A minibinder against a cyclic nucleotide-binding domain, one mutation at a time

The target is a cyclic nucleotide-binding domain-containing protein from Pseudomonadota.

Target sequence: MDMCKGQRIFRMGDEVAAVYRVLEGDVCLTRFSPEGAEIVLHRAREGDFFAEASLFGSRYHCDAICTRSGRCLQLPAAALRHCLANDPNFAMEWIATLSRNLRRQRAAQERLGLKSLRMRIIHYLVDHGKDGRVELNQPIIRWATELGASHEALYRTLAEMEQEGILQRQGQTLILLQRQPGSPV

Starting binder, 66 residues: MKKYREYLSNDETENYIVVKVLLYYYQEKLEAARNGLLDVSDEEFEELEENYEEMKELYEEILKKR

In silico complex, binder last:
Amino acid sequence: MDMCKGQRIFRMGDEVAAVYRVLEGDVCLTRFSPEGAEIVLHRAREGDFFAEASLFGSRYHCDAICTRSGRCLQLPAAALRHCLANDPNFAMEWIATLSRNLRRQRAAQERLGLKSLRMRIIHYLVDHGKDGRVELNQPIIRWATELGASHEALYRTLAEMEQEGILQRQGQTLILLQRQPGSPV
Amino acid sequence: MKKYREYLSNDETENYIVVKVLLYYYQEKLEAARNGLLDVSDEEFEELEENYEEMKELYEEILKKR
Repeated sequence: MDMCKGQRIFRMGDEVAAVYRVLEGDVCLTRFSPEGAEIVLHRAREGDFFAEASLFGSRYHCDAICTRSGRCLQLPAAALRHCLANDPNFAMEWIATLSRNLRRQRAAQERLGLKSLRMRIIHYLVDHGKDGRVELNQPIIRWATELGASHEALYRTLAEMEQEGILQRQGQTLILLQRQPGSPV
Repeated sequence: MKKYREYLSNDETENYIVVKVLLYYYQEKLEAARNGLLDVSDEEFEELEENYEEMKELYEEILKKR
């Protein structure tokens, strides 16, 4: 089916009739706050399924809005449920697809956390240091809490940054080696 | 022939899911139309037949790979 930018493919509370796959374009899954602000829950891009999480419910729990014109494939929910109920091999393939999507989401979350942590470390060294030099007067676990990260994530990220030549450790002193233009906040 | 082949990806599991679901859907629609349970025009019936045959062909291709 063709979809135009701004088109609502389904609305919250609509009966679940289909699961979709984006062939071309982009779709946002949204919900309205009680104040009427539209909150983005998820973005589906080319190759992604969307609304698959609603398959076993009776009604959609969010809106789906085309944010870039294109096409999507419509899989009838009743036909999909029938295949799942009557073909164990099909059901295993569906589970495999869901598992792969979960792993992709997990990997994306991990990358954002690590990227954000690197930026928070650099920002800390710039803000609290003199010419990119900071003497740590606190335990790593306390500093990790201040940065909004786990102890393990901070330790790993510091080691990776040192390996990459971004920073150096000399005793309790951290030295920022790599200047990056436009360091994020 | 319909362009469902262009909807297939490099992911054979996703292709199997799409084709199996649509094959079942068009098979049920055709059976309903033939039994007078679905009111369709001649053009709509021909489109259902074309879609069914395309899904059947794609499904058979997928099964040969498995």

The structures and outcomes below all come from a prediction model rather than from measurement, and real binding may differ.

The first candidate combined three mutations on the binder's first helix: glutamate 14 to serine, isoleucine 17 to lysine and leucine 22 to methionine. On the target, this was a probable impairment, of plain size. In the starting design, Glu14 formed a salt bridge with the target's Arg21 and packed on Phe49, Ile17 lay against Phe90, Glu93 and Trp94, and Leu22 touched Leu75. Ser14 kept only weak contact near Arg21. Lys17 still reached the same residues, along with Phe49, and hydrogen-bonded to Thr97, while Met22 touched Leu75 and Pro76. Elsewhere, the binder's Asp11 lost its salt bridge with Arg100 and Thr13 its contacts with Glu93, though Asn15 gained a hydrogen bond to Arg21. A likely factor is that serine has no charge with which to pair with Arg21, but the three mutations were not separated. The starting design remained the running best.

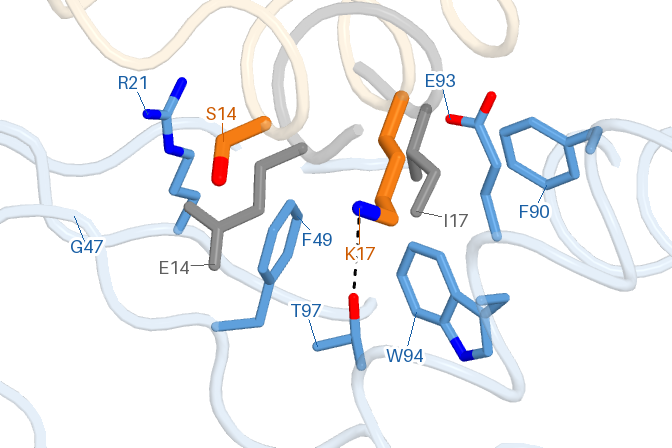
Glutamate 14 to serine and isoleucine 17 to lysine, with the old side chains in gray, the new ones in orange and the target's residues, including Arg21, Phe49, Phe90, Glu93, Trp94 and Thr97, in blue. These views use one predicted model apiece and draw its polar contacts as dashes; the discussion ignores those that don't recur across predictions.

The next candidate carried tyrosine 4 to tryptophan, tyrosine 7 to glutamine and valine 21 to tyrosine. Its predicted affinity class was compromised, and by a large margin. In the running best, Tyr4 packed on the target's Leu73, Tyr7 packed on Leu23 and Arg71 and hydrogen-bonded to Arg71, and Val21 sat among Leu75, Ala79, Leu80 and Phe90. With the mutations in place, the model could not settle on how the binder sat, so there are no new contacts to compare. One possibility is that tyrosine was too bulky for the space valine had filled, but any of the three could have contributed. The start was kept.

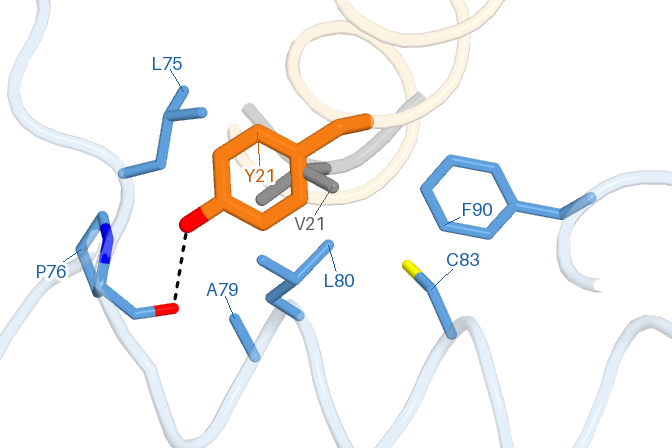
Valine 21 to tyrosine, with the target's Leu75, Pro76, Ala79, Leu80, Cys83 and Phe90.

Another candidate also changed position 21, this time to a smaller residue: tyrosine 4 to aspartate, valine 21 to serine and arginine 66 to glutamine. A binder taking on these three would likely have its engagement with the target impaired, again plainly. Asp4 no longer held Leu73. Ser21 still touched Leu80 and Phe90 but lost Leu75 and Ala79. Arg66, in the loop at the binder's end, had formed a salt bridge with the target's Glu93, and Gln66 made no lasting contact in its place. Tyr7 also let go of Leu23. The likeliest reading is that small or polar side chains gave up greasy contact at positions 4 and 21 while an ion pair was lost at 66, with no way to rank the three. The start stayed in place.

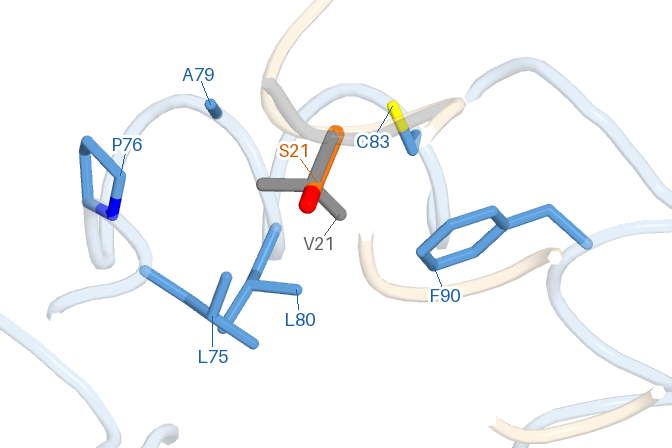
Valine 21 to serine, with the target's Leu75, Pro76, Ala79, Leu80, Cys83 and Phe90.

Then came tyrosine 16 to glutamate, isoleucine 17 to leucine and arginine 66 to histidine. The affinity call was down, by a plain predicted margin. Tyr16 had packed on the target's Phe90 and Glu93; Glu16 instead placed a negative charge close to Glu93, which is also negative. Leu17 kept all of isoleucine's contacts, with Phe90, Glu93 and Trp94. His66 lost the salt bridge with Glu93. Glu14 picked up contacts with Arg21 and Thr97, and Thr13 lost its hydrogen bond to Glu93. Repulsion between like charges probably hurt, though the change at 66 came along with it. The running best did not change.

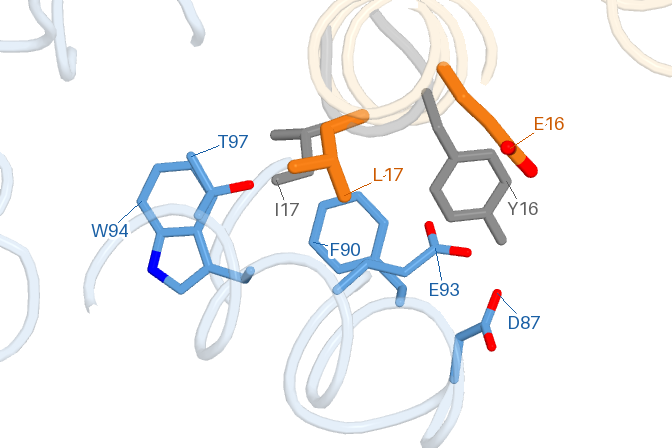
Tyrosine 16 to glutamate and isoleucine 17 to leucine, with the target's Asp87, Phe90, Glu93, Trp94 and Thr97.

The following candidate brought together tyrosine 7 to methionine, tyrosine 16 to tryptophan and isoleucine 17 to asparagine. The interface after these mutations was plausibly much less stable. Met7 kept the packing on Leu23 and Arg71 and added Leu73, but it lost tyrosine's hydrogen bond to Arg71. Trp16 stayed on Glu93 and left Phe90. Asn17 touched Phe90 and Trp94 and hydrogen-bonded to Thr97, without the former contact with Glu93. Three polar links elsewhere also disappeared: Ser9 with Arg21, Asp11 with Arg100 and Thr13 with Glu93. A polar asparagine was probably a poor substitute for isoleucine beside two aromatic rings, but the loss cannot be assigned to it alone. The start was retained.

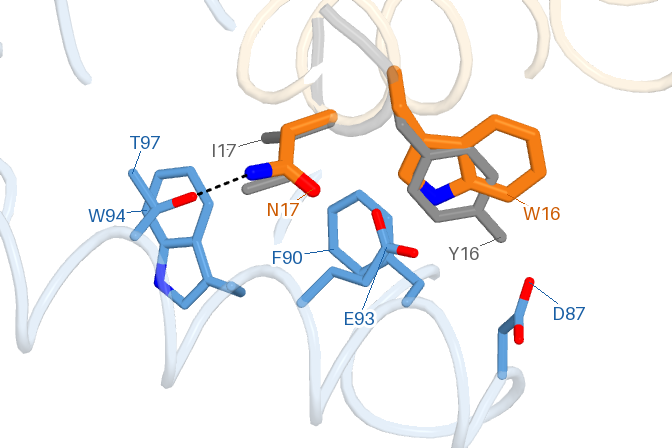
Tyrosine 16 to tryptophan and isoleucine 17 to asparagine, with the target's Asp87, Phe90, Glu93, Trp94 and Thr97.

A single mutation came next: valine 18 to threonine. On the target, it was a probable wash. Val18 had packed on Phe49, Leu73 and Leu75. Thr18 gave up that packing and hydrogen-bonded to the target's Arg21, while neighboring Ile17 reached Phe49 and Leu22 reached Leu73. The new polar link and the neighbors' contacts may have roughly offset what valine had supplied. The mutation was not carried forward.

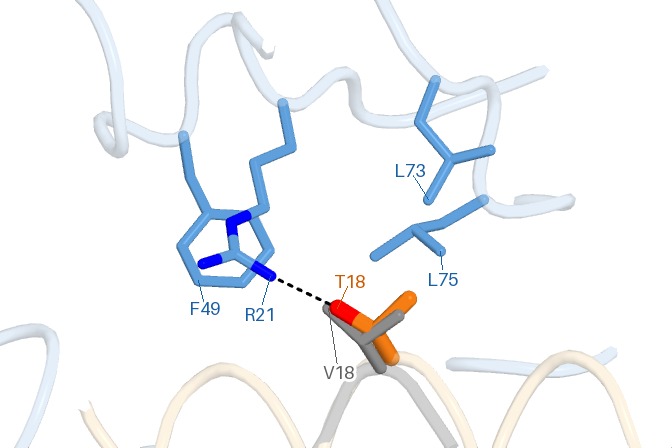
Valine 18 to threonine, with the target's Arg21, Phe49, Leu73 and Leu75.

The next candidate paired aspartate 11 to tryptophan and lysine 20 to serine with valine 21 to tyrosine. Its predicted affinity class was compromised, by a large margin. Asp11 had formed a salt bridge with the target's Arg100, and Lys20 one with Asp87 while also packing on Phe90; neither tryptophan nor serine carries the charge needed for those pairs. Val21 had filled its spot among Leu75, Ala79, Leu80 and Phe90. Once more the model found no dependable placement for the binder, so the new side chains cannot be read contact by contact. The blame may be shared among all three. The start remained the running best.

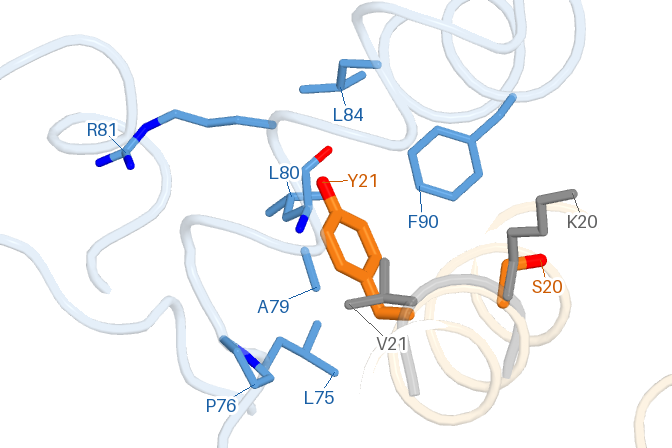
Valine 21 to tyrosine and lysine 20 to serine, laid onto the earlier design's pose, with the target's Leu75, Pro76, Ala79, Leu80, Arg81, Leu84 and Phe90.

Glutamate 14 to aspartate was then tried alone. A binder taking on this mutation would likely have its engagement with the target preserved. Aspartate has the same charge as glutamate on a shorter side chain. Asp14 kept the salt bridge with Arg21 and the packing on Phe49, and it added a salt bridge with Arg100 and a hydrogen bond to Thr97. Those additions did not bring a predicted gain, and the contacts alone do not say why. The start was kept.

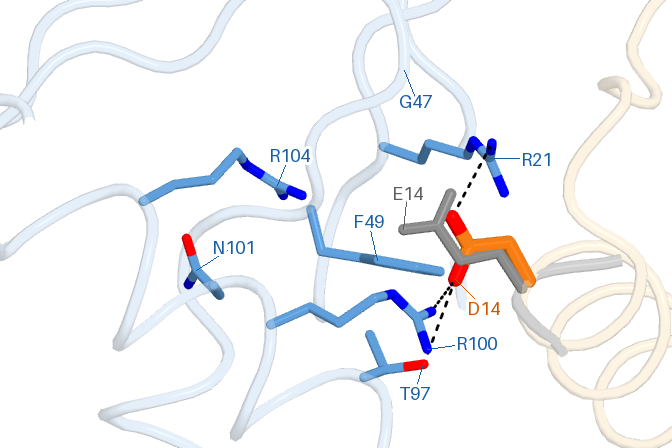
Glutamate 14 to aspartate, with the target's Arg21, Gly47, Phe49, Thr97, Arg100, Asn101 and Arg104.

The same mutation returned in company: glutamate 12 to threonine, glutamate 14 to aspartate and glutamine in place of glutamate 46. The affinity call was up, a plain predicted improvement. Asp14 packed on Phe49, hydrogen-bonded to Thr97 and formed a salt bridge with Arg100, no longer pairing with Arg21. Asn15 now hydrogen-bonded to Arg21, Tyr7 to Glu24, and Leu8 packed on Leu73, while Ser9 lost Arg21 and Asp11 lost Arg100. Positions 12 and 46 had no lasting contact with the target before or after. Since aspartate 14 alone had made little difference, the gain belongs to the combination, and the contacts do not show how it arose. All three mutations were carried forward in a new running best.

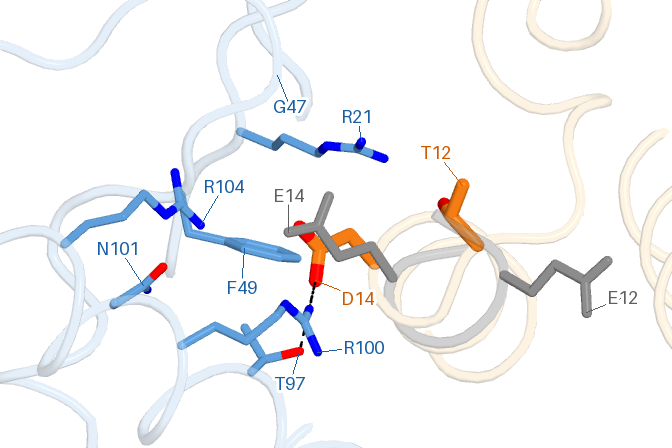
Glutamate 14 to aspartate and glutamate 12 to threonine, with the target's Arg21, Gly47, Phe49, Thr97, Arg100, Asn101 and Arg104.

Valine 18 to threonine was now tried again, on this new background. The interface after the mutation was plausibly more stable, by a plain margin. Val18 had been packing on Phe49 and Leu75. Thr18 hydrogen-bonded to Arg21 instead, and the backbone of Asp14 also formed a hydrogen bond to Arg21. Ile17 took up contact with Phe49, and Leu22 moved from Leu75 to Leu73. The added polar contact with Arg21 may have helped, but much the same exchange had been neutral on the starting design, so the benefit seems to depend on the background. Threonine 18 joined the running best.

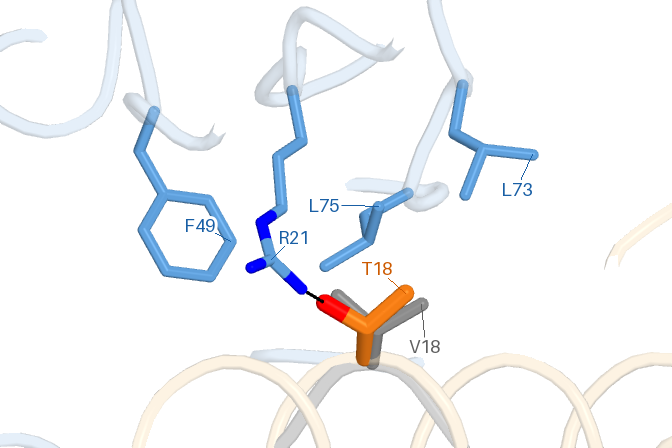
Valine 18 to threonine on the newer background, with the target's Arg21, Phe49, Leu73 and Leu75.

Three mutations on the second helix followed: glutamate 49 to glutamine, and lysines 64 and 65 both to arginine. On the target, they were a probable wash. None of these positions had a lasting contact with the target, before or after. The lysine changes also kept their positive charge. With nothing at the interface altered, a neutral prediction is unsurprising. The running best stood.

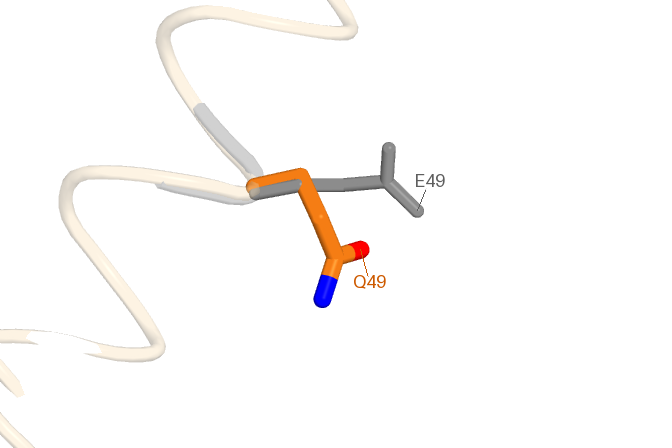
Glutamate 49 to glutamine, with no target residue close enough to be drawn.

The next candidate returned to the first helix with threonine 13 to asparagine, aspartate 14 to glycine and tyrosine 16 to lysine. Its predicted affinity class was compromised, plainly. Thr13 had packed on and hydrogen-bonded to the target's Glu93; Asn13 made only faint contact there. Gly14 kept the backbone hydrogen bond to Arg21 but, having no side chain to offer, lost Phe49, Thr97 and the salt bridge with Arg100. Lys16 did not hold on to Phe90 or Glu93 as tyrosine had. Tyr7 gained packing on Arg71. The loss of side-chain contacts probably outweighed that, though the share of each mutation is unknown. None was kept.

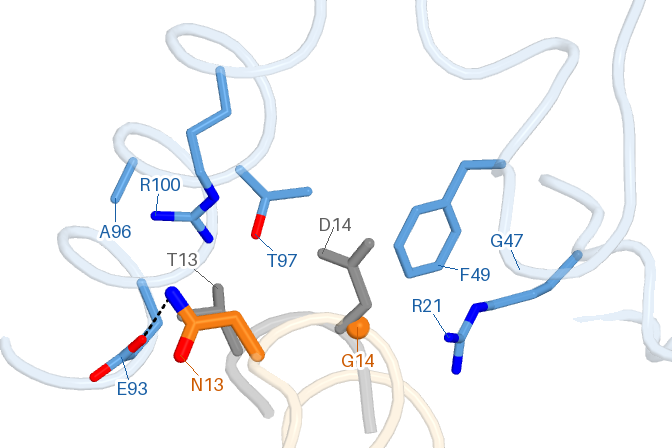
Aspartate 14 to glycine and threonine 13 to asparagine, with the target's Arg21, Gly47, Phe49, Glu93, Ala96, Thr97 and Arg100.

Alanine 32 to lysine was a single mutation farther along the first helix. A binder taking it on would likely have its engagement with the target preserved. Neither residue made a lasting contact with the target, so even the added size and charge had no evident partner there. The running best was unchanged.

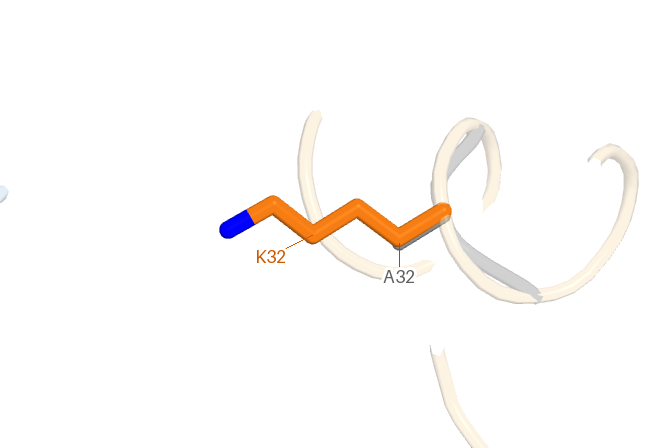
Alanine 32 to lysine, with no target residue close enough to be drawn.

Methionine 1 to glycine, at the very start of the chain, was tested next. The affinity call was flat, as predicted for the design as a whole. Methionine had made no steady contact with the target, and neither did glycine, so removing the side chain cost nothing visible at the interface. The original residue was retained.

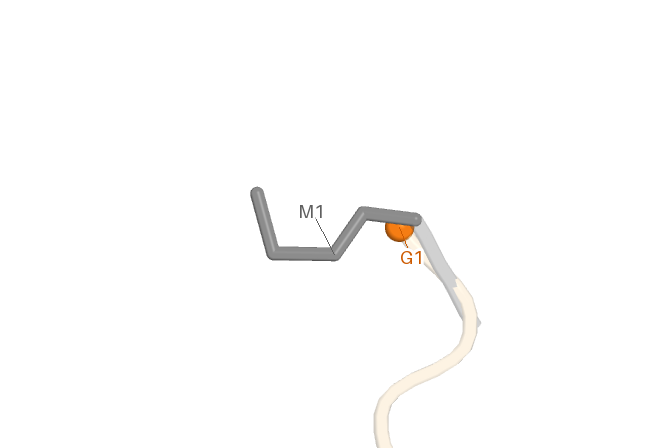
Methionine 1 to glycine, with no target residue close enough to be drawn.

Position 18 came up again with threonine 18 to serine. The interface after this mutation was plausibly as stable as before. Ser18 kept the hydrogen bond to Arg21, and Leu22 added contact with Leu75. Serine and threonine both carry a hydroxyl group, which probably explains why the exchange was tolerated. Threonine stayed in the running best.

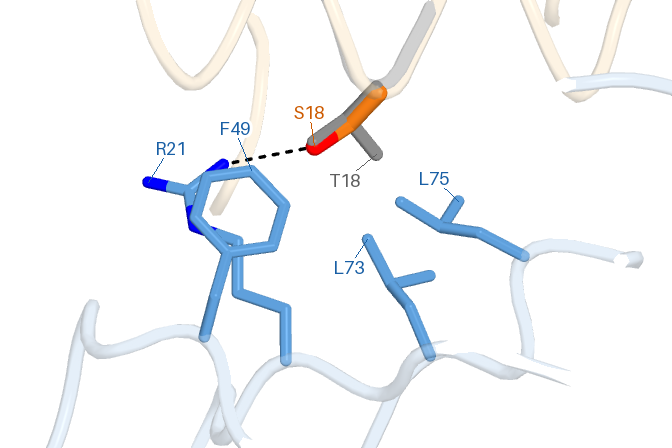
Threonine 18 to serine, with the target's Arg21, Phe49, Leu73 and Leu75.

Tyrosine 25 to arginine, also on the first helix, was another single change. On the target, it was a probable impairment, of plain size. Tyr25 had packed on Pro76, and Arg25 still did. Leu22 gained contact with Leu75, while Tyr4 lost Leu23. The listed contacts only partly explain the decline; one inference is that a flat aromatic ring suits proline better than a charged, flexible chain does. Tyrosine was kept.

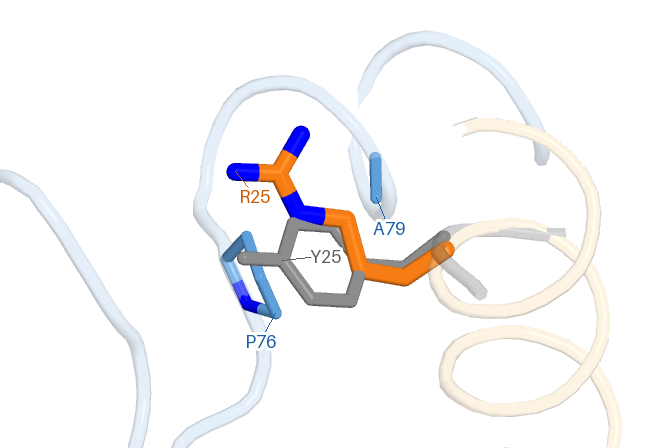
Tyrosine 25 to arginine, with the target's Pro76 and Ala79.

Arginine 5 to alanine, in the binder's opening loop, was then tried. Its predicted affinity class was unaltered. Arg5 had no lasting contact with the target, and Ala5 had none either, so losing the charge and length left the interface much as it was. The mutation was not adopted.

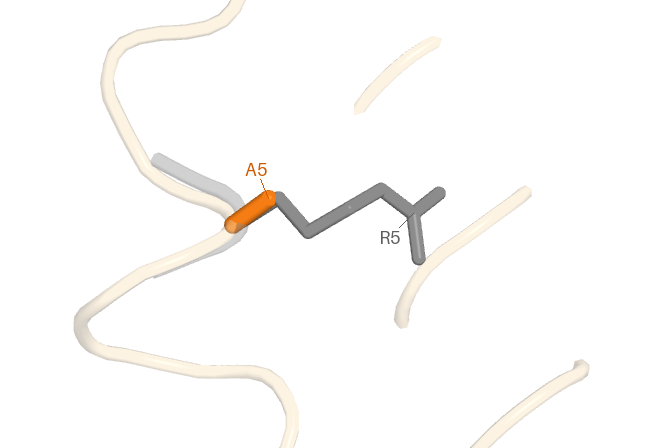
Arginine 5 to alanine, with no target residue close enough to be drawn.

That was the last candidate. The overall best was therefore the design carrying threonine 12, aspartate 14, threonine 18 and glutamine 46, and it was predicted to be far better than the start.

Final binder: MKKYREYLSNDTTDNYITVKVLLYYYQEKLEAARNGLLDVSDEEFQELEENYEEMKELYEEILKKR

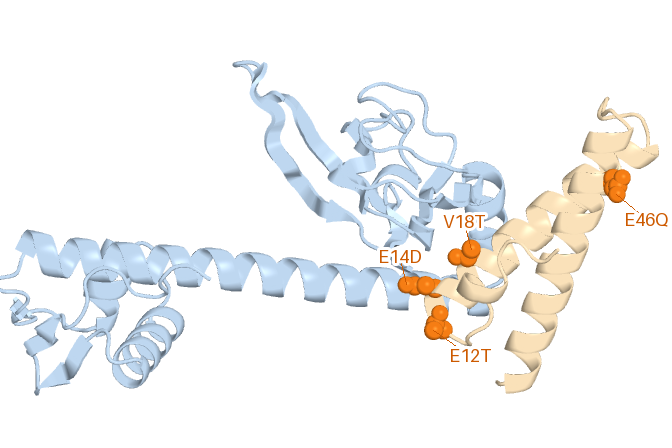
The whole final complex, with the target in pale blue, the binder in pale orange and the side chains that differ from the start as orange spheres.

Taken together, the predictions favor a binder whose first helix matches a greasy, partly aromatic surface with charged residues around it. At position 21, valine suits the patch formed by Leu75, Ala79, Leu80 and Phe90. Tyrosine there appeared in both candidates that lost a dependable pose, and serine in a weaker one, so a compact greasy side chain looks safest, although other mutations were always present. At 17, isoleucine fits beside Phe90 and Trp94. Leucine kept the same contacts but was never tested alone, and lysine and asparagine appeared only in weaker candidates. At 16, tyrosine is favored over the glutamate, tryptophan and lysine that were tried, again with the doubt that comes from combined changes. Tyrosine 25 has firmer support, because its replacement by arginine was tested alone.

The target's charges call for partners. Near Arg21, Thr97 and Arg100, an acid at position 14 is favored; glutamate and aspartate were about equal when exchanged directly, while serine and glycine appeared in losing combinations. A small hydroxyl-bearing residue at 18 can reach Arg21, and threonine and serine performed alike, but the advantage over valine appeared only on the later background. Arginine 66 facing Glu93 and lysine 20 facing Asp87 are sensible pairs to keep, and negative charge near Glu93 is best avoided. In the opening loop, tyrosines 4 and 7 are worth keeping for their contacts around Leu23 and Leu73, though their replacements were tested only in groups.

Positions 1, 5, 32, 49, 64 and 65 lie away from the contacts and tolerated the changes tried, so they offer freedom but little predicted gain. Positions 12 and 46 also lack contacts, yet they changed in a combination that improved the design, a reminder that a list of contacts does not explain everything.